Designing a minibinder against a cytoplasmic protein

Target, listed as "Cytoplasmic protein": MKEQFTTTVKVSGKDDSKAKAFAAALSQVQNTVLKSSQNVLLRIEPVEVRVLSAWQRVSKEKFFFFFLAREKRIYGVELEIVVNVVAIAADRVEFSTVK

Starting binder: SEELLLIALYPFLLFVFKQAARDLRERAPDASDEEILREAKEIARAAAERFRKRNGISPEKVEKVFEEALAEFLRELKEESQ

Predicted starting complex, target first:
Amino acid sequence: MKEQFTTTVKVSGKDDSKAKAFAAALSQVQNTVLKSSQNVLLRIEPVEVRVLSAWQRVSKEKFFFFFLAREKRIYGVELEIVVNVVAIAADRVEFSTVK
Amino acid sequence: SEELLLIALYPFLLFVFKQAARDLRERAPDASDEEILREAKEIARAAAERFRKRNGISPEKVEKVFEEALAEFLRELKEESQ
């Protein structure tokens, strides 16, 4: 039996560019939905994104020489993603016993 | 800020495109690339419109980001068919 519902998940990501930080967060959506479900997932349709926070961390990296220092920037985001989910309720599927 | 929102919109729309394509292939393995593209564009267009209305962003700016995400999706789709 198919079930359809809408849910909201919170995901986060970090990377050395803004776009990659968003992509990292978005890559977590499917697994986050799976953790919250006892069902077999057939489809996840993302419908909305909200940015809960966006931050950066700036640090200086020192390499071999005292005059060689670089800024290192790490970007992080926390998102809420609204998804439409289609799933099968696995507890309603009857399994045949075999020898 | 509007700039942050547009920076977020691009990867989100690309994610929508990819997820729509994956979902269609699972439920319709025989679907052609043309059918996948058509459905993915419809879903992504709806998502872009919801984002535009919610955030009050000009349609021109949202359309630019949509076309950029679409272009990248098409590039990736073409690579997968090889």
């Amino acid at each position: 039996m198919k079930e359809q519902f809408t849910t909201t998940v919170k995901v986060s990501g970090k990377d050395d560019s803004k776009a990659k930080a968003f992509a990292a967060a978005l890559s977590q959506v499917q697994n986050t939905v799976l953790k919250s479900s006892q069902n077999v997932l057939l489809r996840i349709e993302p419908v909305e994104v909200r940015v809960l926070s966006a931050w950066q961390r700036v640090s200086k990296e020192k390499f071999f020489f005292f005059f060689l220092a670089r800024e290192k920037r790490i970007y992080g985001v926390e998102l809420e993603i609204v998804v439409n989910v289609v799933a099968i309720a696995a507890d309603r599927v009857e399994f045949s016993t075999v020898k | 800020s509007e700039e942050l929102l547009l920076i977020a919109l691009y990867p989100f729309l690309l994610f929508v495109f990819k997820q729509a394509a994956r979902d269609l292939r699972e439920r319709a393995p025989d679907a052609s690339d043309e059918e996948i593209l058509r459905e993915a564009k419809e879903i992504a267009r709806a998502a872009a419109e919801r984002f535009r209305k919610r955030n009050g962003i000009s349609p021109e700016k949202v359309e630019k980001v949509f076309e950029e995400a679409l272009a990248e999706f098409l590039r990736e789709l073409k690579e997968e068919s090889q």

All complexes were modelled and all binding outcomes predicted from them; nothing was measured.

Mutant 1. Arg54Ala shortened a residue on the binder's second helix that formed a salt bridge with target Glu48 and lay against the like-charged target Arg50. Incorporating it was predicted to reduce affinity sharply. No reliable binding pose emerged, suggesting that the salt bridge mattered more than any repulsion. The starting binder remained the parent sequence.

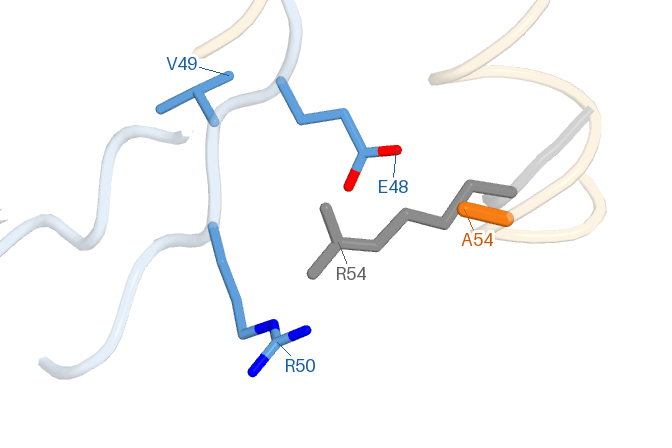
Arg54Ala near target Glu48, Val49 and Arg50, with the old side chain gray, the new one orange and target residues blue. The close-ups each come from a single predicted structure, whose polar contacts are dashed; the text follows the consensus of the predictions, so the two can differ.

Mutant 2. Phe12Glu, Phe15Met and Arg27Trp altered the first helix. Phe12 had rested on target Pro46, Glu48 and Val49, and Phe15 on Leu26, Val29 and Pro46, while Arg27 sat near the positive target Arg43. With these edits, predicted recognition deteriorated severely, and the complex could not be placed with confidence. Glutamate on a largely nonpolar patch beside target Glu48 was a plausible cause, though no edit was isolated.

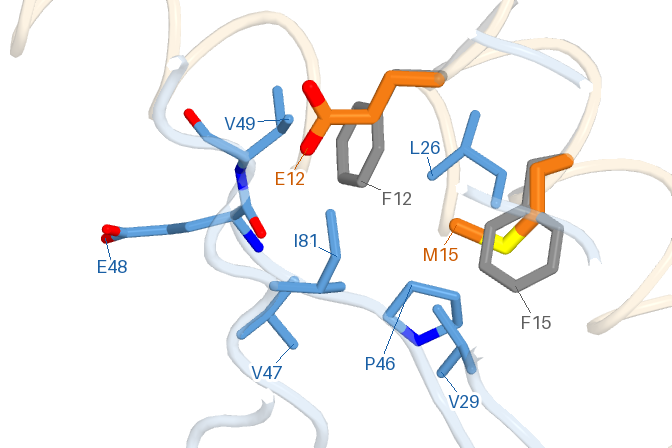
Phe12Glu and Phe15Met, overlaid on the parent pose, near target Leu26, Val29 and Pro46 to Val49.

Mutant 3. Arg54Tyr put an aromatic ring in place of the binder's salt-bridge partner for target Glu48. Following this edit, predicted binding was greatly reduced, with no dependable pose. Since neither small alanine nor bulky, polar tyrosine could stand in, the position probably needed a positive charge.

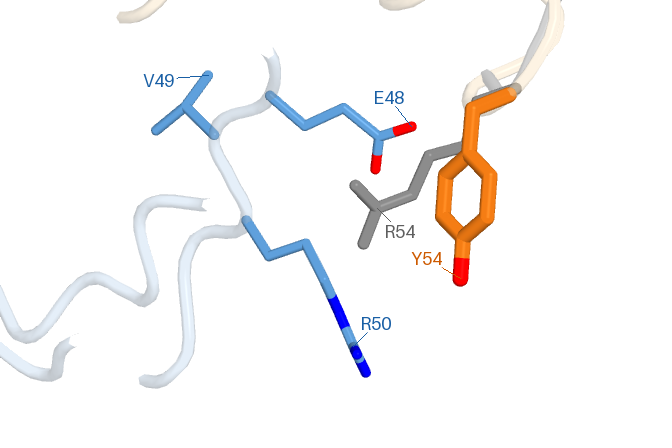
Arg54Tyr, overlaid on the parent pose, near target Glu48, Val49 and Arg50.

Mutant 4. Phe15Tyr and Phe51Trp enlarged two binder rings, the first lying on target Leu26, Val29 and Pro46, the second on target Val49. Incorporating them was predicted to reduce affinity. Both kept their partners without gaining any, and binder Leu4 lost touch with target Ala54. A hydroxyl in nonpolar surroundings or a bulkier indole may have fitted poorly, but the contacts did not settle the cause.

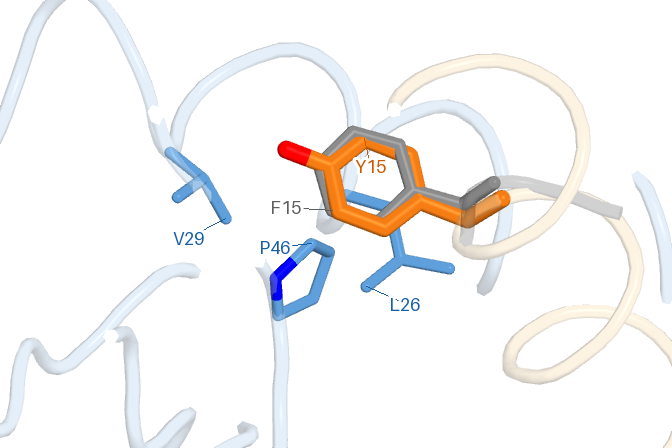
Phe15Tyr beside target Leu26, Val29 and Pro46.

Mutant 5. Ile43Tyr changed a second-helix residue that leaned on target Glu45. Were it made, recognition was expected to continue essentially unaltered. Tyrosine met the same glutamate and nothing more, so this spot seemed to accept a larger side chain without rewarding it. The parent sequence was kept.

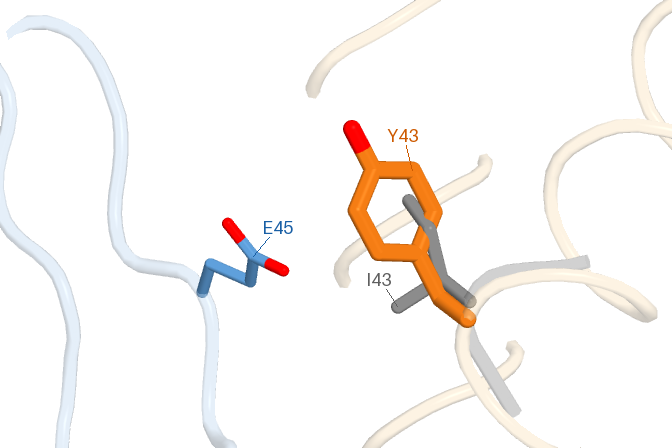
Ile43Tyr beside target Glu45.

Mutant 6. Leu4Phe, Pro11Gly and Arg50Phe came together. Binder Leu4 had touched target Phe22 and Ala54, Pro11 had touched Phe22, and binder Arg50 had lain along target Val47 and Glu48, hydrogen-bonding to the Val47 backbone. Following these edits, computed binding fell steeply and the pose became uncertain. Phenylalanine could not make that hydrogen bond, though crowding at position 4 or lost packing at 11 might also have contributed.

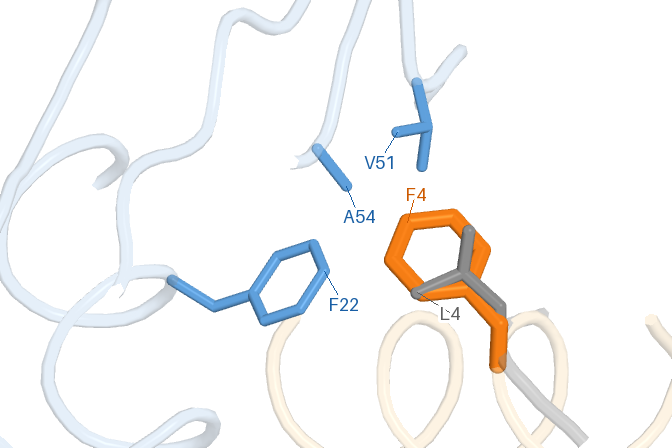
Leu4Phe, overlaid on the parent pose, near target Phe22, Val51 and Ala54.

Mutant 7. Pro11Leu, Gln19Leu and Ala47Leu added leucines to the binder. Pro11 had met target Phe22, Gln19 had touched Pro46 and hydrogen-bonded to the Ile44 backbone, and Ala47 had only grazed Val47. Incorporating the three was predicted to reduce affinity drastically. No trustworthy pose resulted. Branched side chains may have crowded the interface, but the loss could not be assigned to any one.

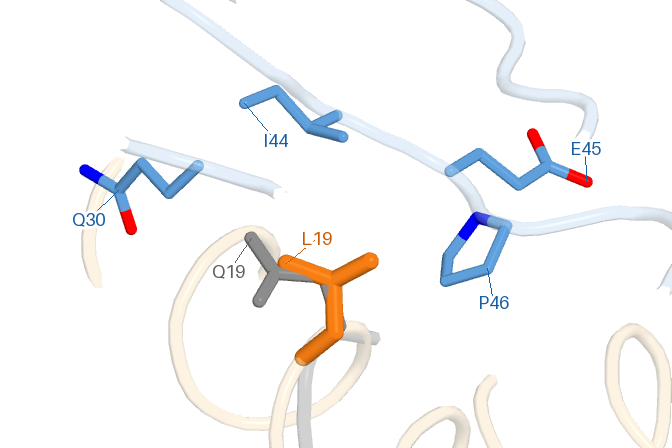
Gln19Leu, overlaid on the parent pose, near target Gln30, Ile44, Glu45 and Pro46.

Mutant 8. Ala8Leu extended a small first-helix residue that touched only target Phe22. With this edit, predicted recognition improved. Leucine kept Phe22 and reached Val49 and Leu79 on the target's strands, apparently filling nonpolar space between helix and sheet. Binder Ile7 gained target Ala19 and Pro11 gained Ala23, while Leu4 left Ala54. This mutant became the parent sequence.

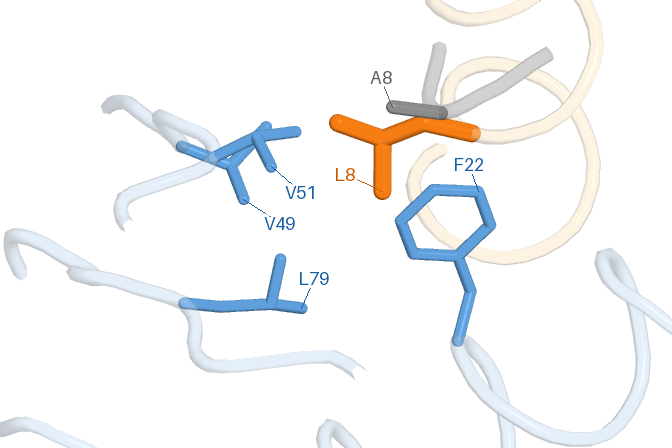
Ala8Leu among target Phe22, Val49, Val51 and Leu79.

Mutant 9. Arg50Leu replaced the binder arginine that lay against target Val47 and hydrogen-bonded to its backbone. Following this edit, predicted binding was sharply reduced, and no convincing pose remained. Leucine could offer nonpolar contact but no side-chain hydrogen bond, so arginine's long reach and polar tip probably anchored the second helix to the strand.

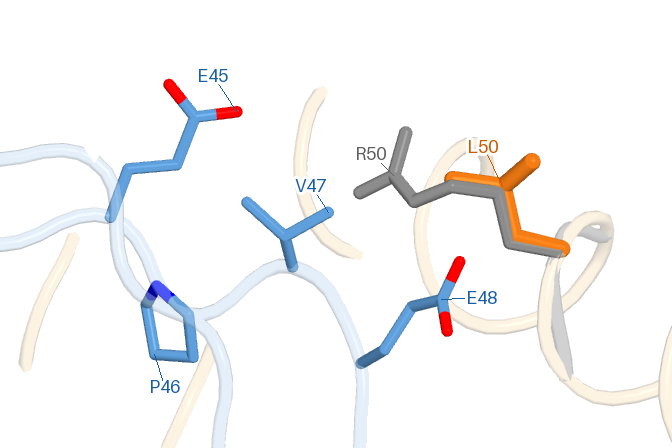
Arg50Leu, overlaid on the parent pose, near target Glu45 to Glu48.

Mutant 10. Phe12Trp, Gln19Met and Glu42Arg were combined. In the parent sequence, Phe12 touched target Leu26, Pro46, Glu48 and Val49; Gln19 lay on Ile44 and Pro46, no longer hydrogen-bonded; and Glu42 had no lasting partner. Incorporating the set was predicted to boost affinity. Trp12 additionally reached target Val47 and Ile81, Met19 kept glutamine's contacts, Arg42 stayed clear of the target, and binder Arg54 settled against Glu48. The indole's wider coverage was the likeliest reason, although it was not tested alone. All three edits were carried forward.

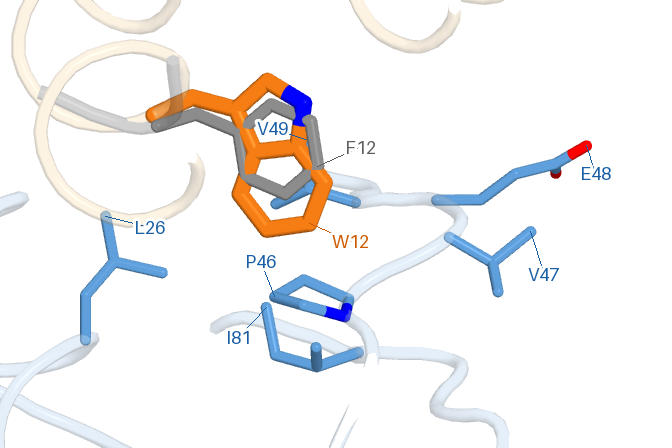
Phe12Trp among target Leu26, Pro46 to Val49, and Ile81.

Mutant 11. Arg22Gln removed a charge from the first helix, where the arginine rested against target Gln30. Were it made, recognition was expected to stay about the same. Glutamine hydrogen-bonded to Gln30, and binder Asp23 formed a salt bridge with target Arg43. Such polar pairings may have done little more than replace bonds to water. The edit was not kept.

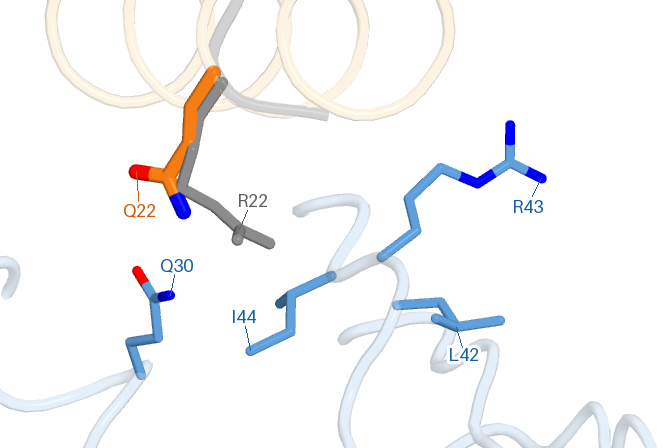
Arg22Gln near target Gln30, Leu42, Arg43 and Ile44.

Mutant 12. Val65Thr introduced a hydroxyl on the binder's third helix, at a residue with no persistent target contact. Following this edit, modelled binding was essentially unaltered. Threonine, similar in shape to valine, also stayed off the interface, and the parent sequence stood.

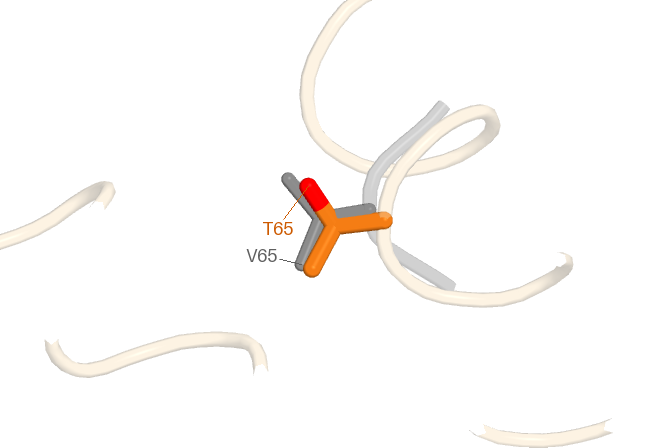
Val65Thr, with no target residue close enough to be drawn.

Mutant 13. Asp23Leu replaced a first-helix residue that touched target Arg43 and hydrogen-bonded to the Ile44 backbone. Incorporating it was predicted to reduce affinity severely. The model no longer settled on a pose. Leucine, though similar in size, had no polar group for the strand's backbone, which likely explained the loss.

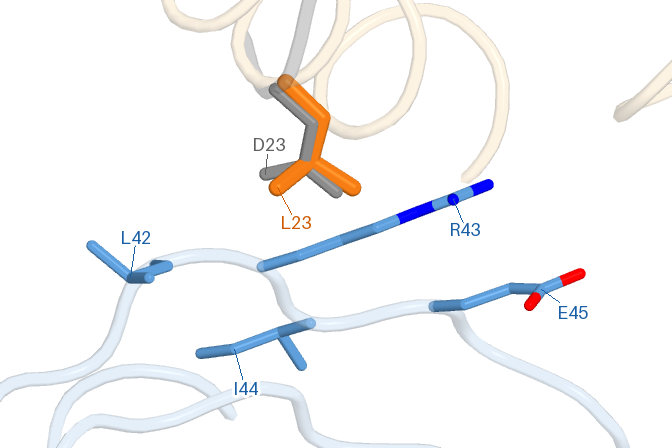
Asp23Leu, overlaid on the parent pose, near target Leu42 to Glu45.

Mutant 14. Ile7Phe, Arg22Trp and Arg50Ile made the binder more hydrophobic. Ile7 had touched target Lys18, Ala19 and Phe22, Arg22 had touched Gln30, and binder Arg50 had bonded to the Val47 backbone. With these edits, predicted recognition deteriorated greatly and the binder's placement was unreliable. Given Mutant 9, losing Arg50 could have sufficed, so little was learned about the two new rings.

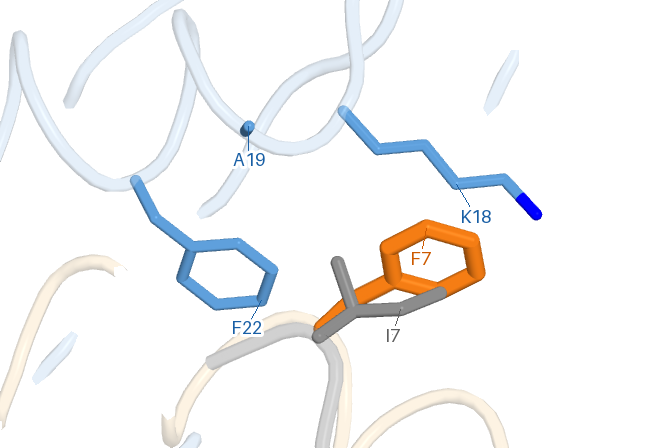
Ile7Phe beside target Lys18, Ala19 and Phe22.

Mutant 15. Leu8His and Val16Leu changed first-helix residues, Leu8 lying on target Phe22 and Val49, and Val16 on target Pro46. Following these edits, predicted binding dropped steeply, with no credible pose. A polar imidazole probably suited the nonpolar site at position 8 less well than either alanine or leucine, though added bulk at 16 could not be excluded.

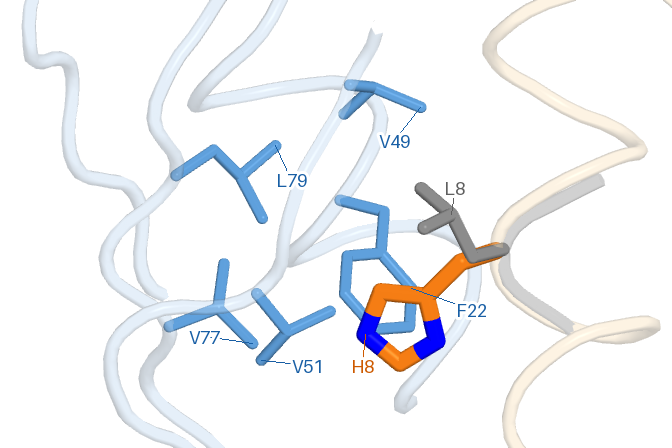
Leu8His, overlaid on the parent pose, near target Phe22, Val49, Val51, Val77 and Leu79.

Mutant 16. Phe15Tyr and Arg50His altered the binder's ring on target Leu26, Val29 and Pro46 and its hydrogen-bond donor to the Val47 backbone. Incorporating both was predicted to reduce affinity markedly, leaving the pose unresolved. Tyr15 had been compatible with a pose in Mutant 4, so suspicion fell more on histidine, which can donate a hydrogen bond but lacks arginine's reach.

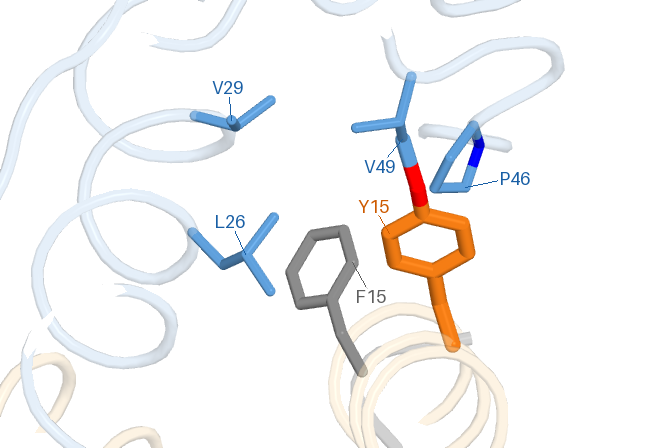
Phe15Tyr near target Leu26, Val29, Pro46 and Val49.

Mutant 17. Ile7Glu placed an acid where the binder met Lys18, Ala19 and Phe22 on the target's helix. Were it made, recognition was expected to continue largely unaltered. Glutamate retained only Lys18, and binder Arg54 no longer packed against target Glu48. Attraction to the lysine may have offset the lost packing, although no salt bridge appeared. The parent sequence kept Ile7.

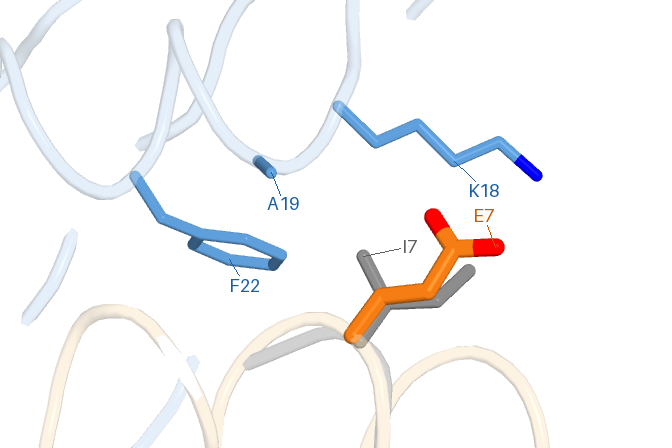
Ile7Glu beside target Lys18, Ala19 and Phe22.

Mutant 18. Arg22Gln and Asp23Asn neutralized neighboring binder residues. Arg22 had touched target Gln30, while Asp23 had touched Arg43 and bonded to the Ile44 backbone. Following these edits, predicted binding was enhanced. Gln22 hydrogen-bonded to Gln30, Asn23 preserved aspartate's contacts, and binder Glu26 now lay on target Leu42 and Arg43, forming a salt bridge with the latter. Since Arg22Gln alone had changed little, the gain pointed to Asp23Asn, alone or in partnership. Position 23 apparently needed hydrogen bonding rather than charge. Both edits entered the parent sequence.

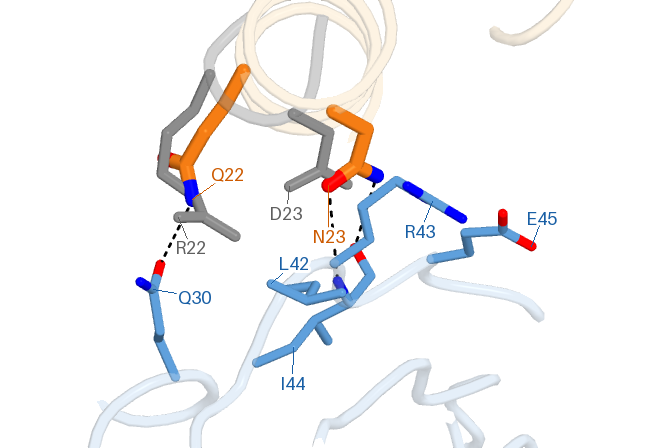
Asp23Asn and Arg22Gln near target Gln30 and Leu42 to Glu45.

Mutant 19. Trp12Phe, Arg27Glu and Phe51Val were made together. Binder Trp12 had covered target Leu26, Pro46 to Val49, and Ile81; Arg27 had sat near the like-charged Arg43; and Phe51 had rested on Val49. Incorporating them was predicted to reduce affinity substantially. Glu27 formed a salt bridge with target Arg43, but Phe12 lost Pro46, Val47 and Ile81, and Val51 only brushed Val49. Elsewhere, binder Ile43 and Arg50 gained packing while Ile7 and Glu26 lost some. Shrinking both aromatics probably cost more than the new charge pair returned.

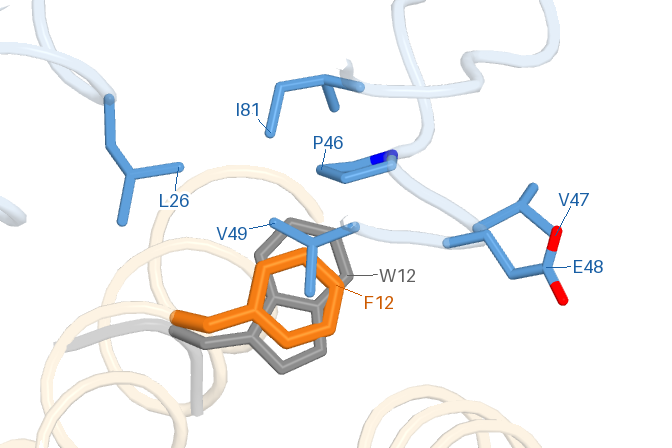
Trp12Phe among target Leu26, Pro46 to Val49, and Ile81.

The best design overall was Mutant 18, carrying Ala8Leu, Phe12Trp, Gln19Met, Arg22Gln, Asp23Asn and Glu42Arg. It had a confidently modelled interface and was predicted to bind far better than the starting binder.

Final binder: SEELLLILLYPWLLFVFKMAAQNLRERAPDASDEEILREAKRIARAAAERFRKRNGISPEKVEKVFEEALAEFLRELKEESQ

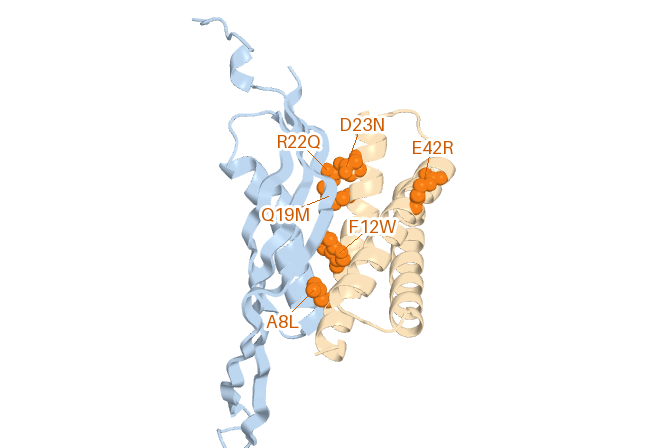
The final complex, with the target pale blue, the binder pale orange and side chains that differ from the start as orange spheres.

The predictions favored a binder whose first helix filled the nonpolar surface between the target's helix and strands. That meant leucine at 8 against target Phe22 and Val49, a large aromatic at 12 reaching Ile81, and phenylalanine at 15 over Leu26, Val29 and Pro46. Binder Leu4, Pro11, Val16, Met19 and Phe51 completed the packing, though none was tested alone.

Along the target's strand, they favored specific polar partners: asparagine at binder position 23 for the Ile44 backbone, arginine at 50 for the Val47 backbone, and arginine at 54 for Glu48. Binder Gln22 and Glu26 added pairings with target Gln30 and Arg43. Binder positions 7, 22, 43 and 65 each tolerated a single substitution with little predicted effect.

The clearest things to avoid were a nonpolar residue at 23 or 50 and loss of the positive charge at 54. On the weaker evidence of combined edits, the predictions also disfavored polar groups at 8, 12 and 15, and smaller side chains at 12 and 51.